Engineer: A glutamate sits on a strand of our target, a Bacillaceae sulfurtransferase, with a histidine and several hydrophobic side chains nearby. The binder is a nanobody, numbered sequentially.

Target: MASKVAPNEVKERRDQAETEIIDVRTQDEVEEGMIPNAHHIPLDQVEEKIDQLDKDTEYITVCGSGKRADKAADLLNDRGYQAKTMEGGMQAWDGKVTK

Starting nanobody: QVQLVESGGGLVQAGGSLRLSCAASGSISNIRYMGWYRQAPGKQRELVATINSGGSLEYADSVKGRFTISRDNAKNTVYLQMNSLKPEDTAVYYCRHKHLDLMPGESYWGQGTQVTVSS

A model of the two together, with the target as the first chain:
Amino acid sequence: MASKVAPNEVKERRDQAETEIIDVRTQDEVEEGMIPNAHHIPLDQVEEKIDQLDKDTEYITVCGSGKRADKAADLLNDRGYQAKTMEGGMQAWDGKVTK
Amino acid sequence: QVQLVESGGGLVQAGGSLRLSCAASGSISNIRYMGWYRQAPGKQRELVATINSGGSLEYADSVKGRFTISRDNAKNTVYLQMNSLKPEDTAVYYCRHKHLDLMPGESYWGQGTQVTVSS
């Protein structure tokens, strides 16, 4: 349901002021590395924090393979946010990570 | 807590120049982006110029070539040099910061400074 964004496009978009990346993986997973400047909100916390998000921002959700990120993006889009999923998740990411 | 204070606005004739300043105070170590937005009467607030922590710049098409964003990290200050001003640049100009430790999409905003360009 949610639109996809290729990892190469995410590399370019992450520097834009109107785009935020949300990594929805578990704490243990993100401790192995996250996309620089990504925000960590585990999937099971997205719904409870969703009202705190700004609606004039475009969100890109990220997980390991894409499935959890799709669910997170669907929750956001159902609530009137603009969200897309990074295709292939972190498994497809070949850019820098921070720990 | 971060506070943003804009200065440098005012009345100027078309073709003139102004330099806006935005001084930040408080906890400023996690800044992702600093920038300027403007809102004219009856219009939506729009992005004018931003600079991220790595130095990448973004400008609205309507100001490219006329406005320049810059920063002084020692003073925690971001500037907007506005040249070749036009009446359509008349607006309240707001300073915005995005910080990594805020919720996604959250920002600090200044109070705004009026820029009026007379023909």
């Amino acid at each position: 349901m949610a639109s996809k964004v290729a990892p190469n496009e995410v590399k370019e978009r992450r520097d834009q002021a109107e785009t935020e990346i949300i990594d929805v993986r578990t704490q243990d997973e993100v401790e192995e590395g996250m996309i620089p400047n990504a925000h960590h909100i585990p999937l099971d916390q997205v719904e409870e924090k969703i009202d705190q998000l700004d609606k004039d921002t475009e969100y890109i959700t990220v997980c390991g393979s894409g499935k959890r990120a799709d669910k997170a993006a669907d929750l956001l889009n159902d609530r009137g946010y603009q969200a897309k999923t990074m295709e292939g998740g972190m498994q497809a990411w070949d850019g820098k990570v921070t720990k | 807590q971060v506070q943003l204070v804009e200065s440098g606005g005012g009345l100027v004739q078309a073709g003139g120049s102004l330099r806006l300043s935005c001084a930040a105070s408080g906890s400023i170590s996690n800044i992702r982006y600093m920038g300027w937005y403007r809102q004219a009467p009856g219009k939506q607030r729009e992005l004018v110029a931003t600079i991220n922590s790595g130095g990448s710049l973004e400008y609205a098409d309507s100001v490219k070539g006329r406005f320049t964003i810059s920063r002084d990290n020692a003073k925690n200050t971001v500037y907007l040099q506005m040249n070749s001003l036009k009446p359509e640049d008349t607006a309240v100009y707001y300073c915005r910061h995005k910080h990594l430790d805020l919720m996604p999409g959250e920002s600090y905003w200044g109070q705004g400074t009026q820029v009026t360009v007379s023909s």

Analyst: That glutamate is Glu20, salt-bridged to the binder's Arg32 and Lys98. Every structure and outcome here is computed by structure prediction, with no binding measured.

Engineer: Round one is Y33S+L102F+P104L. In CDR1, Tyr33 hydrogen-bonds to the target backbone from Arg14 to Gln16. In CDR3, Leu102 grazes His39, and Pro104 nestles against Ile22, His39, Ile41, Leu53 and Tyr59.

Analyst: The set is predicted to be deleterious, with no reliable pose. Serine probably lacks tyrosine's reach, and leucine lacks proline's rigidity.

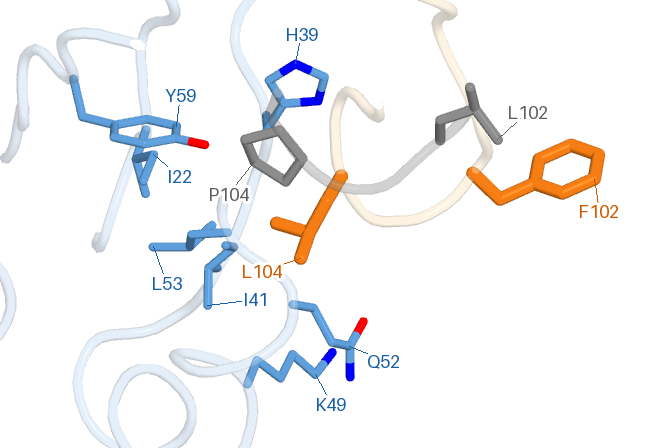
P104L and L102F near the target's Ile22, His39 and Tyr59, with old side chains gray, new ones orange and target residues blue. The close-ups each come from a single predicted structure, whose polar contacts are dashed; the text follows the consensus of the predictions, so the two can differ.

Engineer: What about H99D+E106A in CDR3? His99 has no steady partner, and Glu106 brushes the target's Gln52 and Asp54.

Analyst: It comes out neutral. Asp99 skims His39, Ala106 has no lasting contact, and the binder's Gly105 gains a backbone hydrogen bond to Glu20. Both positions seem peripheral, and neither swap is kept.

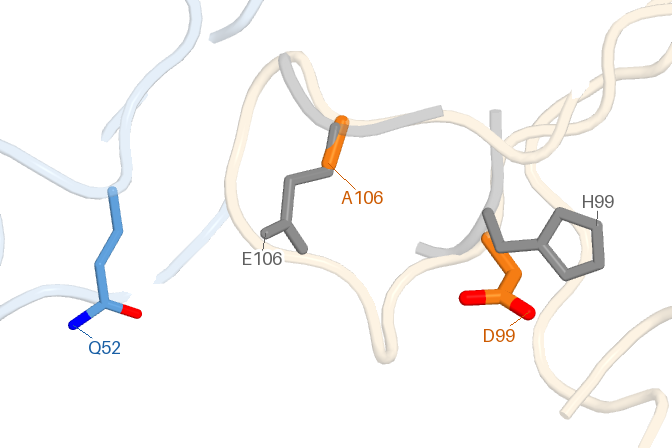
E106A and H99D, with the target's Gln52.

Engineer: Next, I28V+L100Y+M103R. Ile28 in CDR1 makes no steady contact. In CDR3, Leu100 rests on the target's Asn37, and Met103 on Lys49 and Gln52.

Analyst: This is expected to hurt, and the placement becomes uncertain. Arginine beside Lys49 could be repelled, or tyrosine could crowd Asn37.

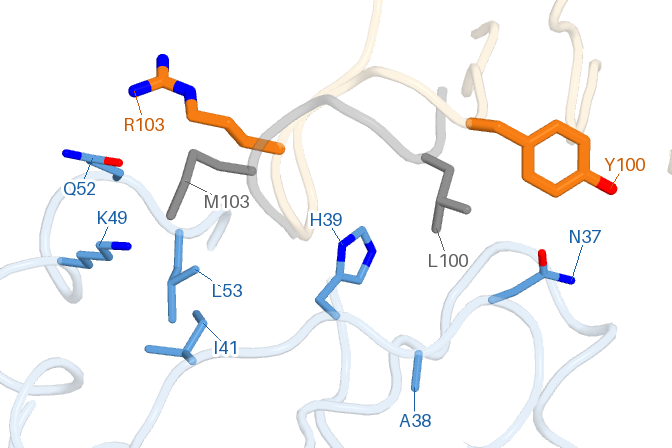
M103R and L100Y near the target's Asn37, Lys49 and Gln52.

Engineer: And E58N+M103F? Glu58 in CDR2 just reaches the target's Gln16 and Ala17, while Met103 lies along Lys49 and Gln52.

Analyst: The modelled interaction gets weaker, without a dependable pose. Flexible, uncharged methionine may fit that helix better than a ring or a charge, though neither replacement appears alone.

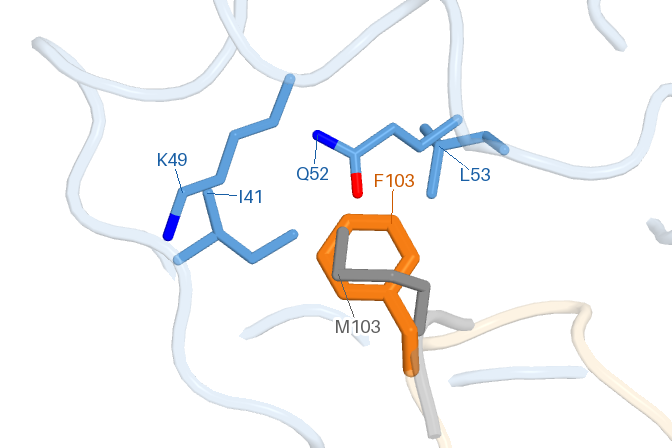
M103F near the target's Lys49 and Gln52.

Engineer: Round five is Y33W+T50L+G105R. Tyr33 covers the target's Asp15 to Ala17, Thr50 in CDR2 touches Ala17, and Gly105 lightly meets Glu20, Asp54, Thr57 and Tyr59.

Analyst: It is predicted to be neutral, so it isn't kept. The nanobody docks differently, with Trp33 on Pro36, Asn37 and Thr98, Leu50 on Asn37, and Arg105 on Gln52. The bulkier residues apparently trade one set of contacts for another.

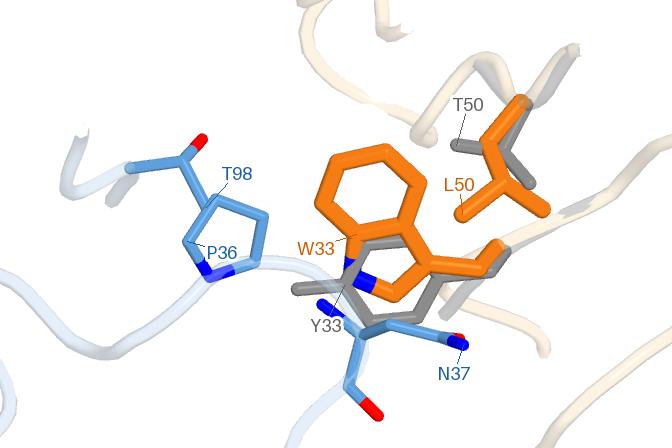
Y33W and T50L near the target's Pro36, Asn37 and Thr98, with the old binder laid onto the new pose.

Engineer: How about P104G+G105S? Pro104 occupies the hydrophobic patch, its backbone bonded to the target's Tyr59, and Gly105 skirts the edge.

Analyst: The pair is expected to hurt, and no convincing pose emerges. Glycine would leave the patch uncovered and loosen the loop.

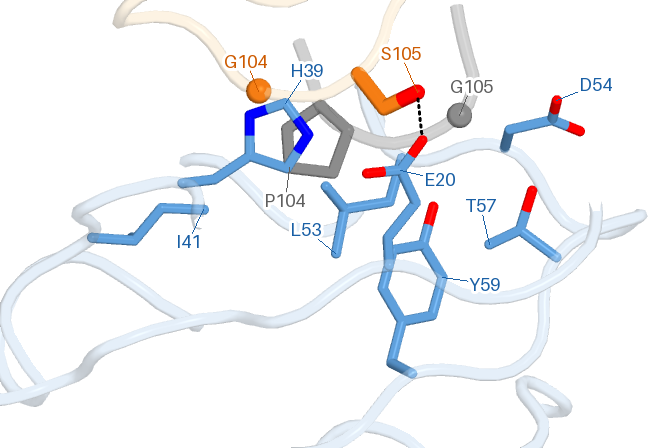
P104G and G105S near the target's Ile41, Leu53 and Tyr59.

Engineer: Then Y33K+L100S, replacing the ring against the target's Asp15 to Ala17 and the leucine on Asn37?

Analyst: The prediction is deleterious, with the docking unresolved. Both swaps give up packing surface, which may outweigh any attraction between lysine and Asp15.

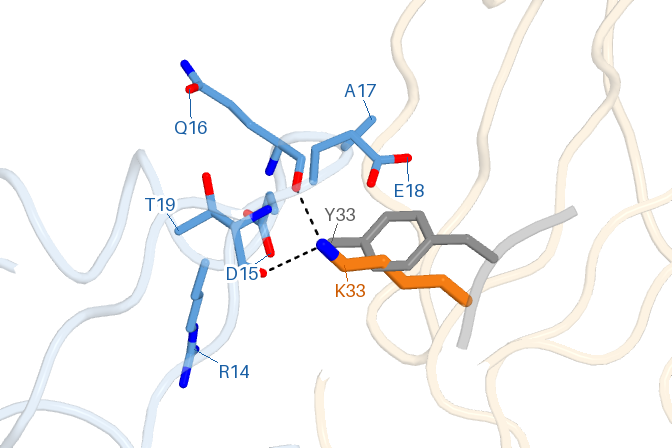
Y33K near the target's Arg14, Asp15 and Gln16.

Engineer: Round eight is Y33L+P104Q+G105L. It alters the tyrosine bonded to the target backbone, the proline in the patch and the glycine at its rim.

Analyst: The modelled interaction weakens, leaving no trustworthy pose. Leucine cannot make tyrosine's side-chain hydrogen bonds, and polar glutamine probably suits the patch poorly.

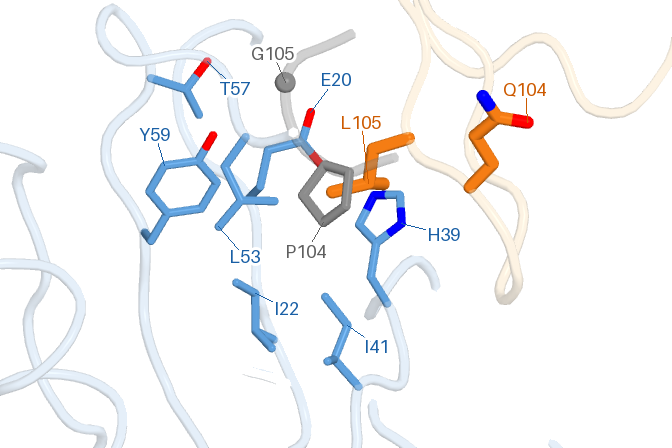
P104Q and G105L near the target's Ile22, Ile41 and Tyr59, with the variant laid onto the earlier pose.

Engineer: What of R32I+E58A+R96V? Arg32 pairs with the target's Glu20, Glu58 brushes Gln16 and Ala17, and Arg96 in CDR3 grazes Asp54.

Analyst: The predicted effect is neutral, and the starting sequence remains the working design. Ile32 leans on Asn37, while Ala58 and Val96 have no steady partners. New packing on Ala17 and Asp15, plus a Gly105 bond to Glu20, may offset the lost salt bridge and other lost contacts with Ala17 and Tyr59.

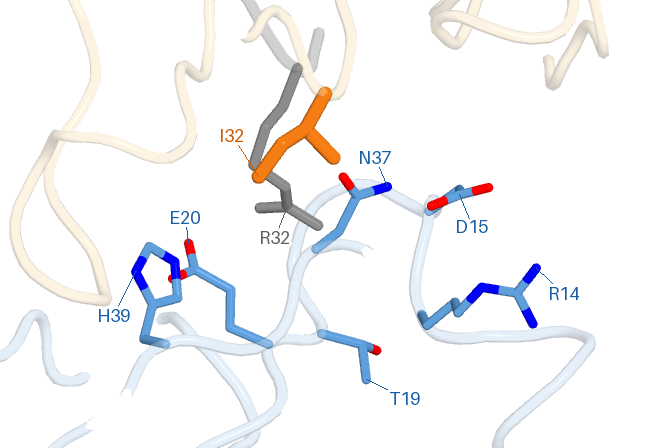
R32I near the target's Glu20, Asn37 and His39.

Engineer: Round ten is R32K+E106A, changing that same partner of Glu20 and the glutamate beside the target's Gln52 and Asp54.

Analyst: This is predicted to be beneficial and becomes the working design. Lys32 keeps the salt bridge and adds hydrogen bonds to His39 and the Asn37 backbone. Ala106 skims Asp54, and Gly105 bonds to Glu20. Lysine's added bonds plausibly matter, since E106A was in a neutral pair earlier, but neither swap is isolated.

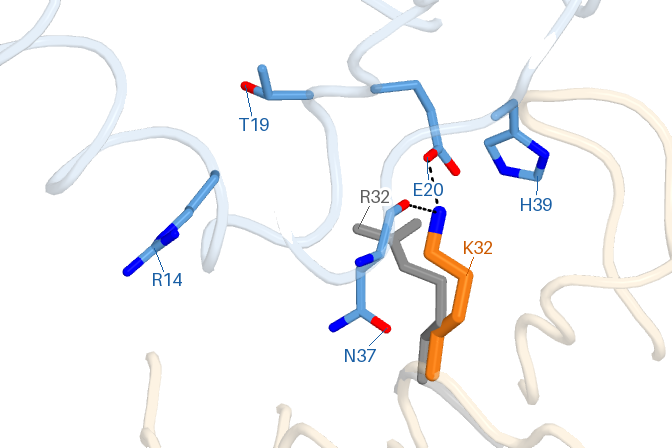
R32K near the target's Glu20, Asn37 and His39.

Engineer: From there, S56R+K98Y+L100Y? Ser56 in CDR2 now touches the target's Asp15, Lys98 engages Glu20 and the Ala17 backbone, and Leu100 lies on Asn37 and His39.

Analyst: It is expected to hurt badly, with no credible pose. Three larger side chains may crowd the interface, and a salt bridge is sacrificed.

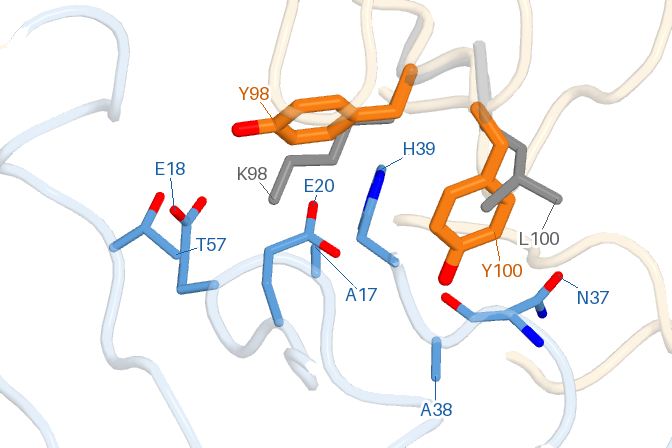
K98Y and L100Y near the target's Glu20, Asn37 and His39, with the variant laid onto the earlier pose.

Engineer: And E58L+R96H+K98Y? Glu58 now contacts the target's Gln16 and Ala17, Arg96 pairs with Glu18, and Lys98 with Glu20.

Analyst: The modelled interaction gets much weaker, and the placement is unreliable. Removing two positive charges from this acidic stretch at once is a likely cause.

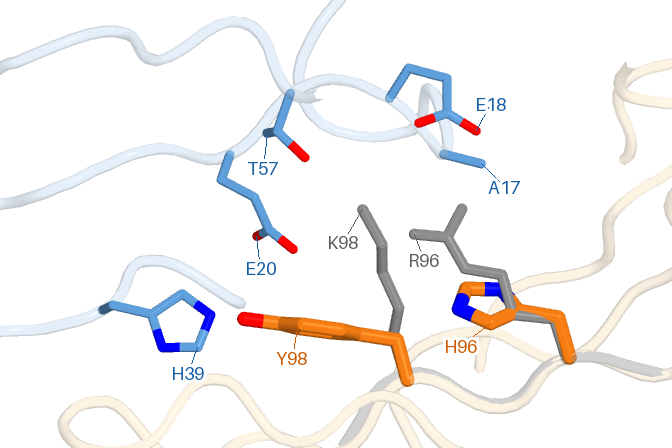
K98Y and R96H near the target's Glu18 and Glu20, with the variant laid onto the earlier pose.

Engineer: Round thirteen is K32R+K98N. Both lysines pair with the target's Glu20, and Lys32 also holds Asn37 and His39.

Analyst: That is predicted to be deleterious, with no settled pose. Asparagine cannot form the salt bridge, and arginine may not reproduce Lys32's hydrogen bonds.

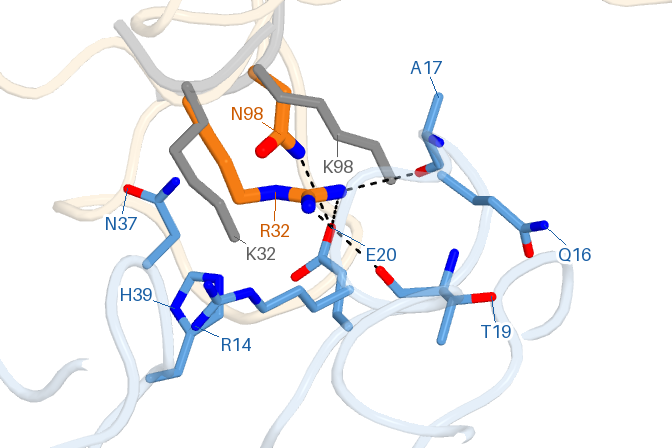
K32R and K98N near the target's Glu20, Asn37 and His39.

Engineer: What about K32R+H99D+L100Y? Lys32 links the target's Glu20, Asn37 and His39, His99 grazes His39, and Leu100 covers Asn37 and His39.

Analyst: It is expected to hurt greatly, and the docking is unclear. Every variant with Tyr100 has lost ground, hinting at limited room, though it never appears alone.

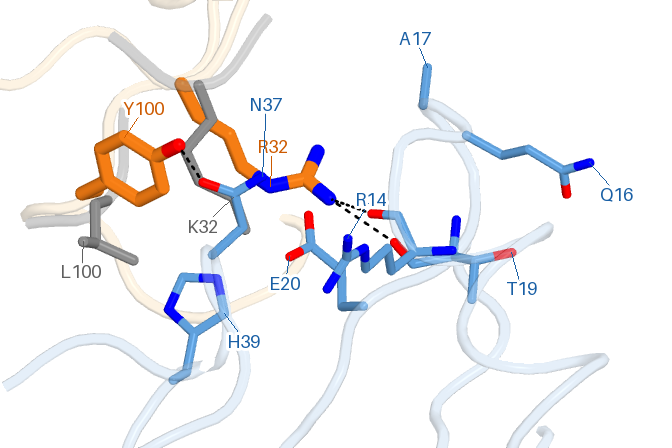
K32R and L100Y near the target's Glu20, Asn37 and His39.

Engineer: Then K32R+K98N+H99D, changing both partners of the target's Glu20 and the histidine beside His39?

Analyst: The prediction is strongly deleterious, again without a firm pose. Compared with round thirteen, Asp99 seems to add a cost, perhaps by putting negative charge near Glu20 once Lys98 is gone.

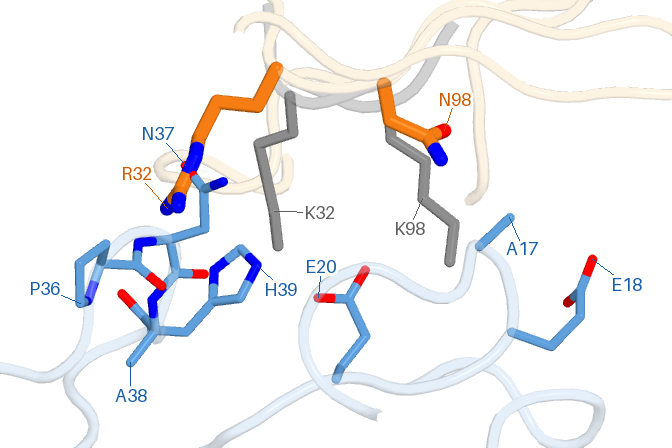
K98N and K32R near the target's Glu20 and His39, with the variant laid onto the earlier pose.

Engineer: Round sixteen is K32R+M34E+K98N. The lysines pair with the target's Glu20, while Met34 in CDR1 has no steady contact.

Analyst: The modelled interaction gets much stronger, and this becomes the working design. The pose shifts: Arg32 packs against and hydrogen-bonds to His39, Asn98 only brushes Glu20 and His39, and Tyr33 leaves Arg14 and Asp15 for Asn37. The framework's Tyr37 and Arg45 engage Ala17. Only M34E separates this from round thirteen, so it makes the difference in this background. Yet Glu34 has no steady target contact, so the contacts don't explain why.

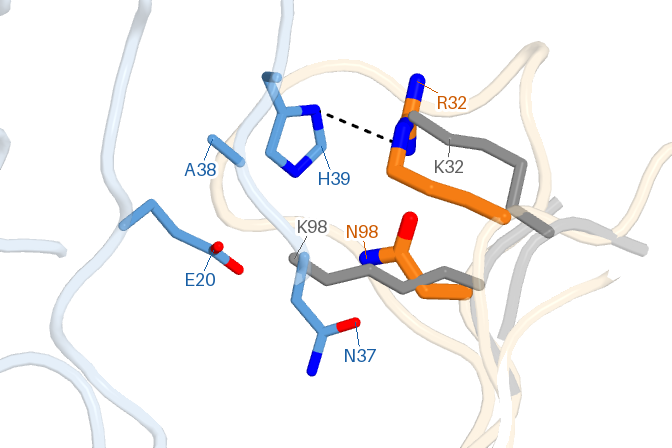
K32R and K98N near the target's Glu20 and His39, with the old binder laid onto the new pose.

Engineer: Which design is best overall?

Analyst: That one, which differs from the start by M34E+K98N+E106A. Its predicted interaction is far stronger, with moderate confidence in the interface.

Final nanobody: QVQLVESGGGLVQAGGSLRLSCAASGSISNIRYEGWYRQAPGKQRELVATINSGGSLEYADSVKGRFTISRDNAKNTVYLQMNSLKPEDTAVYYCRHNHLDLMPGASYWGQGTQVTVSS

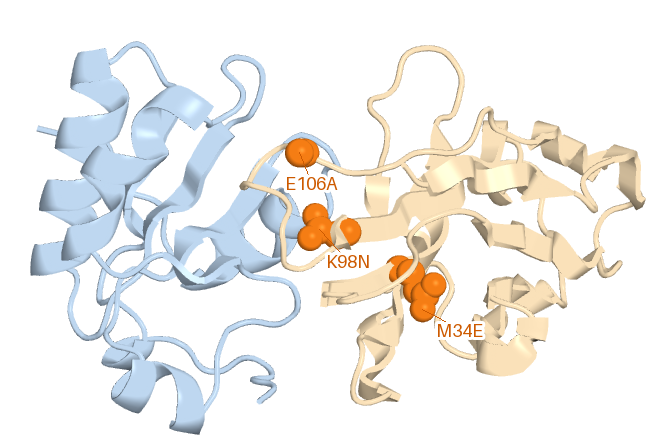
The final complex, target pale blue and binder pale orange, with side chains that differ from the start as orange spheres.

Engineer: So what does this target want?

Analyst: The predictions favor proline at binder position 104, against the target's Ile22, His39, Ile41, Leu53 and Tyr59, and flexible methionine at 103, along Lys49 and Gln52. They favor a positive partner for Glu20, finally Arg96, and a long hydrogen-bond donor at 32 for His39. In the final pose, the binder's Glu58 pairs with Arg14 and Lys96, and framework Arg45 and Leu47 bond backbone to backbone with Ala17 and Asp15.

They argue against replacing Pro104 or Met103, tyrosine at 98 or 100, and nonaromatic residues at 33, though all that evidence comes from combined swaps. Asn98 is favored only alongside Glu34.